Engineering an antibody Fv against the peptidase M22 glycoprotease YdiC

The site on YdiC, a peptidase M22 protein from the unclassified Microgenomates group, posed a problem of mixed chemistry. Its helices and loops presented aliphatic side chains, prolines and a phenylalanine among amides and exposed backbone. A binder had to cover the nonpolar surface without depriving the polar groups of hydrogen-bond partners.

Target sequence: MRLYIDTSSNLSTTVSLGRKTLEIDTKESHSQVVIQSINKLLGHTPKNLSKLSEVRVNVGPGSFTGLRVGVAIANTLGFVLGIKVNGKKLLNSPPIEPKYQ

Starting Fv: VH: DVQLQESGPSLVKPSQTLSLTCSVTGDSIDKPYVSWIRKFPGNRLEYMGFVQKNGKTIYNPSLKSRISITRDTSKNQYYLDLNSVTTEDTATYYCANYPSAYWGQGTLVTVSA VL: DIVLTQSPATLSVTPGNSVSLSCRASQSLVLFLHWYQQKSHESPRLLIKYITELESGIPSRFSGSGSGTDFTLSINSVETEDFGMYFCQQLMDMAFTFGGGTKLEIK

Predicted structure:
């Protein structure tokens, strides 16, 4: 399964797991919205963590503050779970960074 | 299984650099990154940082100005340097395989004049 | 940084009774909370990963539960070998902070 995170907008946050998508209006704390969405999509259980094979994260263009949140969470997931982030395995690659252009 | 062993001096003087080595053996050379954790008197644990396979490091912000974690992959050894130590750095130092399923035995380092 | 607050600091229990140890996070976590045990003169060992997942070799009397910010380690029918320190750890924000610990001791 692939997890997708898009925090490029100050107004909304999108998180997808496989074919399921949550799109949430974001007023405060992008990180908490992303975290709560991931937990909901995983069914609040670790059983599906081992089925994650990749995290994809929107690196831009978009909100600088929003992009940093999504990228930070994606890098943490990739590192902790030992899975790819945007096609790169972080054990062998630098962390993913937002694109500012 | 992975086995980790800390080594280095047990006594360091204030203002000097504390230097420790973690030697890693076992079945998982392909999980090559190591964390350093210390336990203070009074049982408080502090995560210090780790080094990724590519040599990049992530440090606890409270230590960032004083800490260096490095590695020699040919020897499967990982090194901790903590600069400008004070008596508050007295602790038992552990290295652990990431994720922290395997811990070394720990080595007590006392910082004293 | 995410702060983990463990309570109580010390818990006295008669062997055979059941106990629950609390860990509260300052922010919601994505399943990335682990529990460790450290007995006297030993290194810490991993008990539970990802809130609920028992590590291989750990007795089934140990269990983990919780969600969001509130997490619990439960020991059903405490045995004398269970006395020692218990720590929670978060791995959500790369600071990987530990809680202050709970000492489990014989009553």
């Amino acid at each position: 399964m692939r997890l997708y995170i898009d925090t490029s907008s100050n107004l909304s946050t999108t998180v997808s797991l496989g074919r399921k998508t949550l799109e949430i209006d974001t007023k405060e704390s992008h990180s908490q919205v992303v975290i709560q969405s991931i937990n909901k999509l995983l069914g609040h259980t670790p059983k599906n963590l081992s089925k994650l094979s990749e995290v994809r994260v929107n690196v831009g263009p978009g909100s600088f503050t929003g992009l940093r949140v999504g990228v930070a969470i994606a890098n943490t997931l990739g590192f902790v779970l030992g899975i790819k982030v945007n096609g790169k395995k972080l054990l062998n690659s630098p962390p993913i960074e937002p694109k500012y252009q | 299984d992975v086995q980790l062993q800390e080594s280095g001096p047990s006594l360091v003087k204030p203002s000097q650099t504390l230097s420790l080595t973690c030697s890693v053996t076992g079945d998982s050379i392909d999980k090559p990154y190591v964390s350093w954790i210390r336990k203070f008197p009074g049982n408080r644990l502090e995560y210090m940082g780790f080094v990724q396979k590519n040599g990049k490091t992530i440090y606890n912000p409270s230590l960032k100005s004083r800490i260096s974690i490095t590695r020699d992959t040919s020897k499967n050894q990982y090194y901790l340097d903590l600069n400008s130590v004070t008596t508050e750095d007295t602790a038992t130092y552990y290295c652990a395989n990431y994720p922290s399923a395997y811990w070394g035995q720990g080595t007590l380092v006392t910082v004293s004049a | 940084d995410i702060v983990l607050t463990q309570s109580p600091a010390t818990l006295s229990v008669t062997p055979g009774n059941s106990v629950s140890l609390s860990c509260r996070a300052s922010q919601s976590l994505v399943l990335f909370l682990h529990w460790y045990q450290q007995k006297s003169h030993e290194s810490p060992r991993l008990l539970i990963k990802y809130i609920t997942e028992l590590e291989s070799g750990i007795p089934s009397r140990f269990s983990g539960s919780g969600s969001g910010t509130d997490f619990t380690l439960s020991i059903n029918s405490v045995e004398t070998e269970d006395f020692g320190m218990y720590f929670c750890q978060q791995l959500m924000d790369m600071a990987f902070t530990f809680g202050g610990g709970t000492k489990l001791e014989i009553k």

All structures and outcomes here were computed, and none was tested by experiment. The prefixes H: and L: mark the binder's heavy and light chains, and residues without a prefix belong to the target. Numbering is sequential along each chain.

In the starting model, the light chain lay along the helices bearing Ile35, Leu49 and Val80, while the heavy chain met Phe79 and the loop around Leu91. This design served as the first lead, and each variant was built from and compared with the current lead.

1. H:K56Y with H:P99R gave a predicted gain. Neither original residue had a stable contact, whereas H:Tyr56 rested against Pro94 and H:Arg99 grazed Leu81. H:Asn54 also gained a hydrogen bond to the Asn92 backbone, and H:Tyr98 reached Leu91. Aromatic rings stack well on proline, which may explain the gain, although neither mutation was tested alone. Both were carried forward.

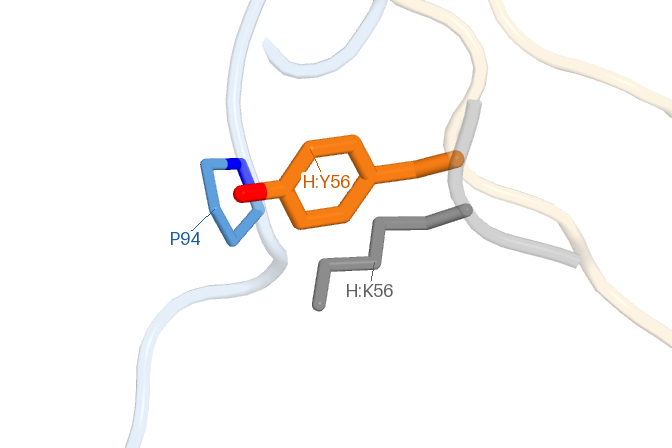
H:K56Y is shown beside Pro94, with the old side chain gray, the new one orange and the target blue. Only one of the repeated predictions is pictured each time, with dashes for its possible hydrogen bonds; some don't hold up in repeat predictions, and the text doesn't count them.

2. Computed binding went down with H:Y56F and L:F96R, and the current lead stood. The ring at H:56 shifted from Pro94 to Pro95. L:Phe96 had covered Phe79 and Val80, but arginine only brushed Phe79, and L:Met94 lost Thr76 and Phe79. A charge beside this nonpolar patch was the likelier cause.

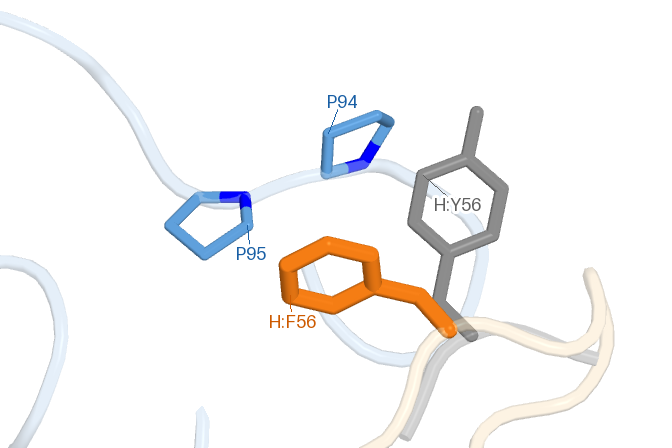
H:Y56F is shown with Pro94 and Pro95.

3. Pairing H:Y56F with H:Y98L left the ranking essentially unchanged. H:Phe56 touched both Pro94 and Pro95. H:Leu98 kept Phe79 but gave up Leu91 and the tyrosine's hydrogen bonds to the backbone of Phe79, Val80 and Gly82, while H:Tyr33 picked up Phe79. Both hydroxyls therefore seemed dispensable, unless the new packing offset their loss. The variant was not adopted.

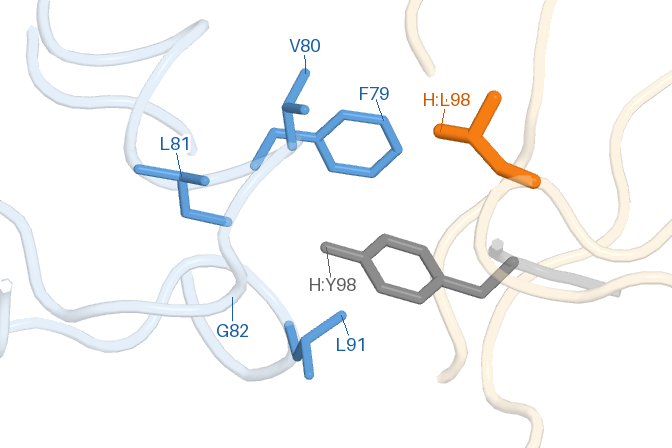
H:Y98L is shown among Phe79, Val80, Gly82 and Leu91.

4. The variant carrying H:Y33N and L:L91V ranked far lower and was dropped. H:Tyr33 had lain against Leu91, and L:Leu91 against Val80. Both replacements offered less nonpolar surface, but the complex could not be modelled reliably, so no new contacts were available to explain the loss.

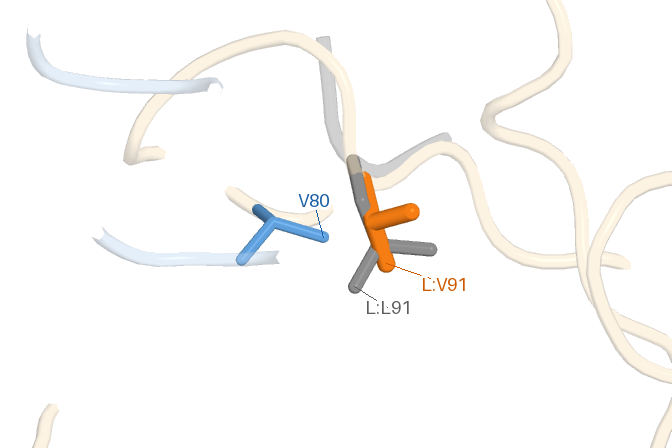
L:L91V is shown next to Val80.

5. H:Y33L and H:Y56I made no appreciable difference to computed binding. Leucine took over the contact with Leu91, and isoleucine the one with Pro94. These positions apparently needed hydrophobic bulk more than an aromatic ring as such. The current lead kept its tyrosines.

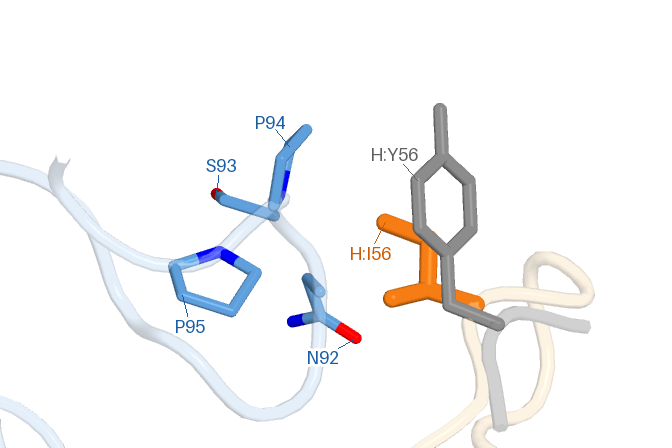
H:Y56I is shown along Asn92, Ser93, Pro94 and Pro95.

6. With L:V30L and L:L31Y, computed binding went up sharply. In CDR-L1, L:Leu30 retained Ile35 and Ile38 and extended to Asn39. L:Tyr31 kept the old contacts with Leu42, Thr45, Pro46 and Leu49, added Asn39 and His44, and hydrogen-bonded to Asn39 and the Thr45 backbone. A ring tipped with a hydroxyl plausibly suited this partly polar surface, outweighing the lost contacts of the L:Leu29 backbone with Asn39 and of L:Glu53 with Pro46. The variant, with both mutations, became the current lead.

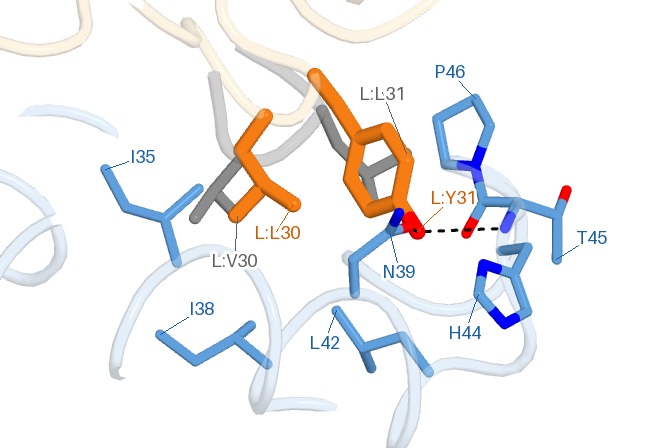
L:V30L and L:L31Y are shown with Ile35, Ile38, Asn39, Leu42, His44, Thr45 and Pro46.

7. L:L30I and L:Y50F brought a large predicted loss and were discarded. Isoleucine held Ile35 and Ile38 but not Asn39, and the hydrogen bond from L:Tyr31 to Asn39 disappeared. L:Phe50 kept Leu49 and Leu81 and added Val80, which L:Phe96 lost. Branching nearer the backbone at L:30 may have disturbed the loop's fit, though the missing hydroxyl at L:50 could also have mattered.

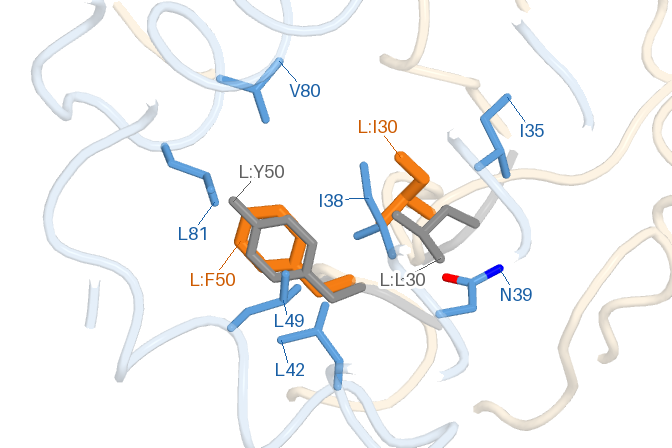
L:L30I and L:Y50F are shown with Ile35, Ile38, Asn39, Leu49, Val80 and Leu81.

8. Combining H:Y56E with H:Y98G sent computed binding far down, so neither was kept. Glutamate scarcely reached Pro94, where tyrosine had covered Pro94 and Pro95, and glycine left nothing to meet Leu91. L:Phe32 also lost Leu49. Unlike the earlier hydrophobic replacements at these positions, this pair stripped away nonpolar surface, which probably accounted for the difference.

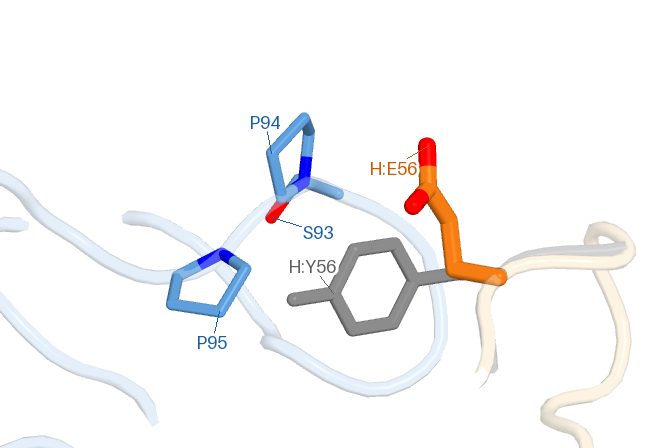
H:Y56E is shown beside Ser93, Pro94 and Pro95.

9. H:F50E together with L:L30I ranked far below the current lead, which stayed in place. H:Phe50 had contacted Phe79, and L:Leu30 had spanned Ile35, Ile38 and Asn39. The variant yielded no trustworthy binding geometry. Burying a carboxylate against Phe79 would be costly, but that effect could not be separated from the one at L:30.

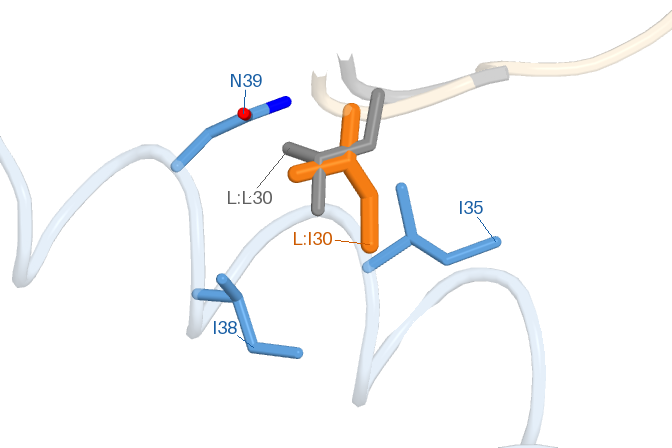
L:L30I is shown with Ile35, Ile38 and Asn39.

10. H:R99V and L:L30I produced a steep predicted loss and were set aside. H:99 merely traded glancing contacts with Leu81 and Gly82 for one with Val80. As in variant 7, L:Ile30 missed Asn39 and L:Tyr31 lost its hydrogen bond there, a repetition that cast suspicion on the isoleucine. However, H:Tyr98 also parted from Leu91, and L:Phe96 from Phe79.

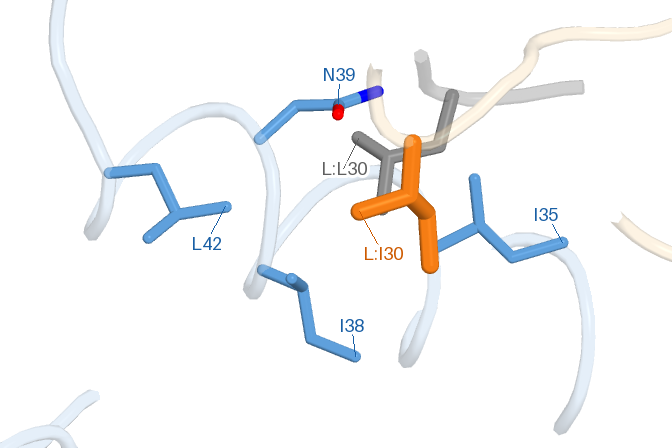
L:L30I is shown among Ile35, Ile38, Asn39 and Leu42.

11. After H:Y98N and L:Y50T, computed binding fell a long way. H:Asn98 abandoned Leu91, and L:Thr50 only skimmed Pro46 and Leu49 where tyrosine had pressed against Leu49 and Leu81. Packing of L:Tyr31 on Asn39 and L:Phe96 on Val80 also went, although L:Gln27 gained a hydrogen bond to Gln32. The small polar side chains were presumably poor partners for the leucines, and neither was retained.

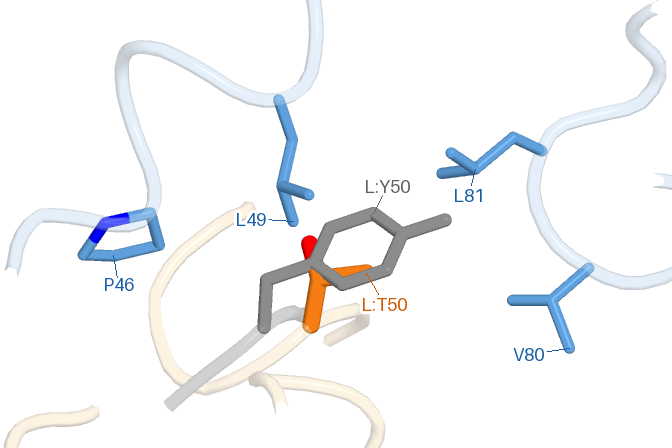
L:Y50T is shown with Pro46, Leu49, Val80 and Leu81.

12. The H:Y33K and L:F32I variant ranked much lower and was rejected. H:Tyr33 had touched Leu91 and hydrogen-bonded to Asn92, whereas lysine just grazed Phe79. L:Phe32 had bridged Leu49, Leu77, Val80 and Leu81, but isoleucine reached only Val80, and neighboring CDR-L1 residues loosened their hold on Asn39. New hydrogen bonds to Gln32 and the Ser93 backbone apparently could not replace the lost packing.

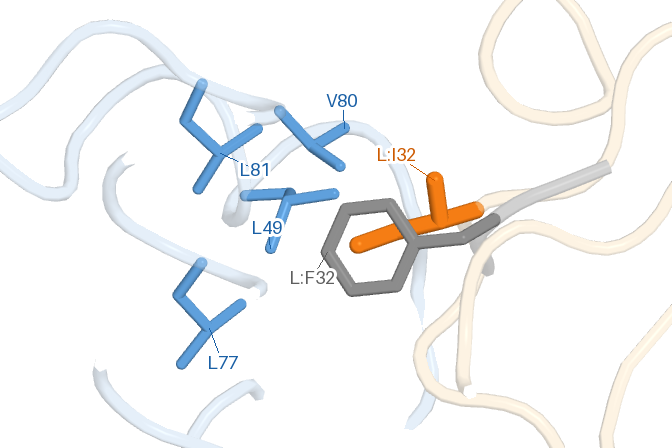
L:F32I is shown among Leu49, Leu77, Val80 and Leu81.

13. H:N54T and L:L91Y led to a large predicted loss, leaving the current lead unchanged. Threonine lost the hydrogen bond to the Asn92 backbone. L:Tyr91 spread from Val80 onto Thr76 and Phe79, while L:Phe96 lost Val80 and L:Leu30 lost Asn39. The larger ring may have crowded its neighbors, but with gains elsewhere at Gln32 and Leu91, the contacts gave no clear explanation.

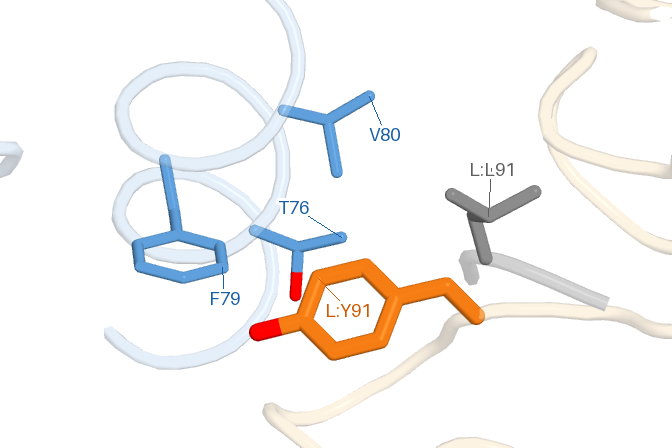
L:L91Y is shown beside Thr76, Phe79 and Val80.

14. Introducing L:Y50W and L:D93L drove computed binding down steeply. Tryptophan added Val80 to Leu49 and Leu81, and the L:Leu93 backbone hydrogen-bonded to Thr76, which aspartate had hardly reached. Yet L:Tyr31 lost Leu42, L:Phe32 lost Leu49 and L:Phe96 lost Val80. The bulky indole may have displaced the surrounding rings. Neither mutation was carried forward.

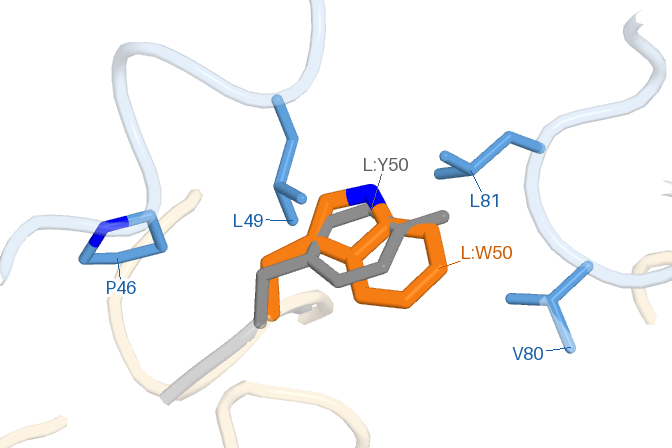
L:Y50W is shown with Pro46, Leu49, Val80 and Leu81.

15. L:Y31M with L:M94L ranked lower and was not kept. L:Met31 retained only Pro46 and Leu49, forfeiting the tyrosine's hydrogen bonds and wider packing, and L:Tyr50 lost Leu49. Because L:Leu94 preserved the contact with Phe79, removal of the tyrosine was the more probable cause.

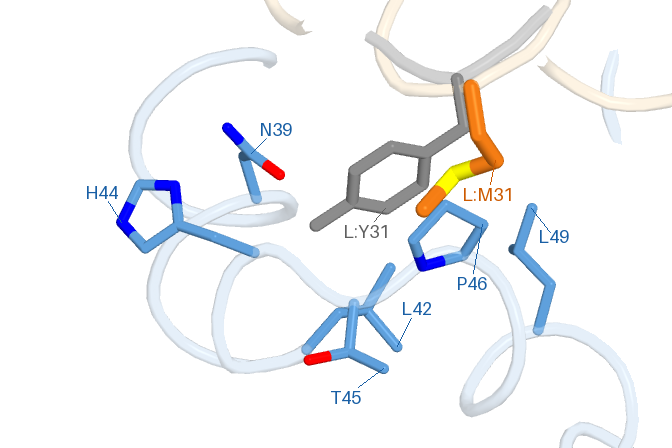
L:Y31M is shown among Asn39, Leu42, His44, Thr45, Pro46 and Leu49.

16. H:K31I and H:N54S raised computed binding. Neither lysine nor isoleucine at H:31 made a lasting contact. H:Ser54 gave up the hydrogen bond to the Asn92 backbone and only brushed Asn92 and Pro94, while H:Pro32 newly settled against Leu91. A small loop adjustment was possible, but the mutated residues' own contacts did not explain the gain. This variant became the current lead.

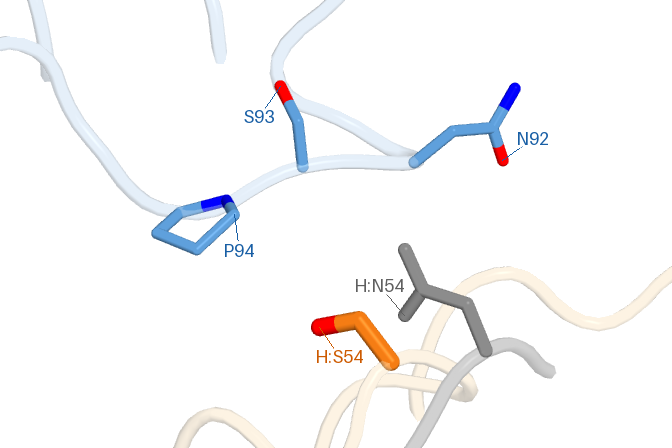
H:N54S is shown beside Asn92, Ser93 and Pro94.

17. H:Q52E and L:F32Q incurred a large predicted loss and were discarded. H:Gln52 had hydrogen-bonded to the backbone of Leu90 and Ser93, and L:Phe32 had sat among Leu49, Leu77, Val80 and Leu81. No dependable model of the new complex emerged. On chemical grounds, glutamate lacked the amide's hydrogen-bond donor and glutamine was ill suited to an aliphatic patch, so either could have contributed.

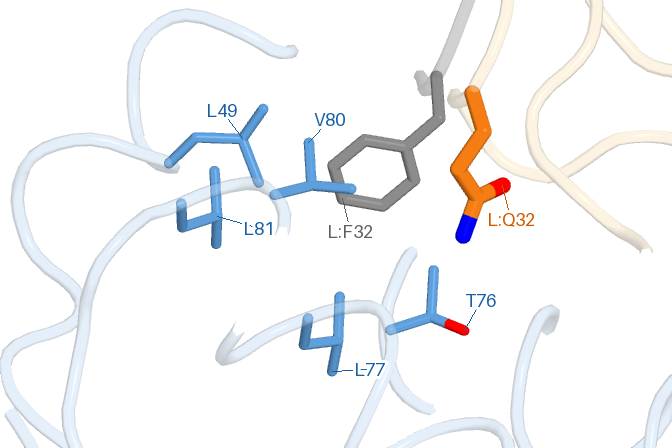
L:F32Q, laid onto the earlier design's pose, is shown with Leu49, Thr76, Leu77, Val80 and Leu81.

The best design overall was variant 16, which carried H:K31I, H:N54S, H:K56Y, H:P99R, L:V30L and L:L31Y. It ranked far higher than the start, and its interface was predicted with confidence.

Final Fv: VH: DVQLQESGPSLVKPSQTLSLTCSVTGDSIDIPYVSWIRKFPGNRLEYMGFVQKSGYTIYNPSLKSRISITRDTSKNQYYLDLNSVTTEDTATYYCANYRSAYWGQGTLVTVSA VL: DIVLTQSPATLSVTPGNSVSLSCRASQSLLYFLHWYQQKSHESPRLLIKYITELESGIPSRFSGSGSGTDFTLSINSVETEDFGMYFCQQLMDMAFTFGGGTKLEIK

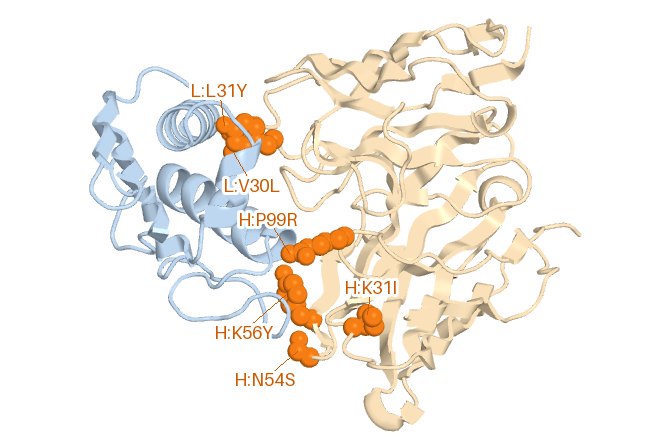
The final complex is shown with the target pale blue, the binder pale orange and the side chains that differ from the start as orange spheres.

The predictions favored a binder that covered this target's helices with closely fitted hydrophobic side chains from the light chain. Leucine at L:30 and tyrosine at L:31 served the stretch from Ile35 to Leu49, combining packing with hydrogen bonds to Asn39 and the Thr45 backbone. L:Phe32, L:Tyr50, L:Leu91 and L:Phe96 surrounded Val80, while H:Phe50 and L:Met94 covered Phe79. Toward the loop from Leu90 to Pro95, H:Gln52 supplied an amide for the backbone, and H:33, H:56 and H:98 accepted either aromatic or large aliphatic residues.

Because mutations came in pairs, these individual preferences remained inferences. The predictions disfavored variants that put charged or small polar residues at the packing positions, isoleucine at L:30, or larger rings at L:50 and L:91. At this site, extra contacts from a new side chain appeared to be worth little when its neighbors lost their packing.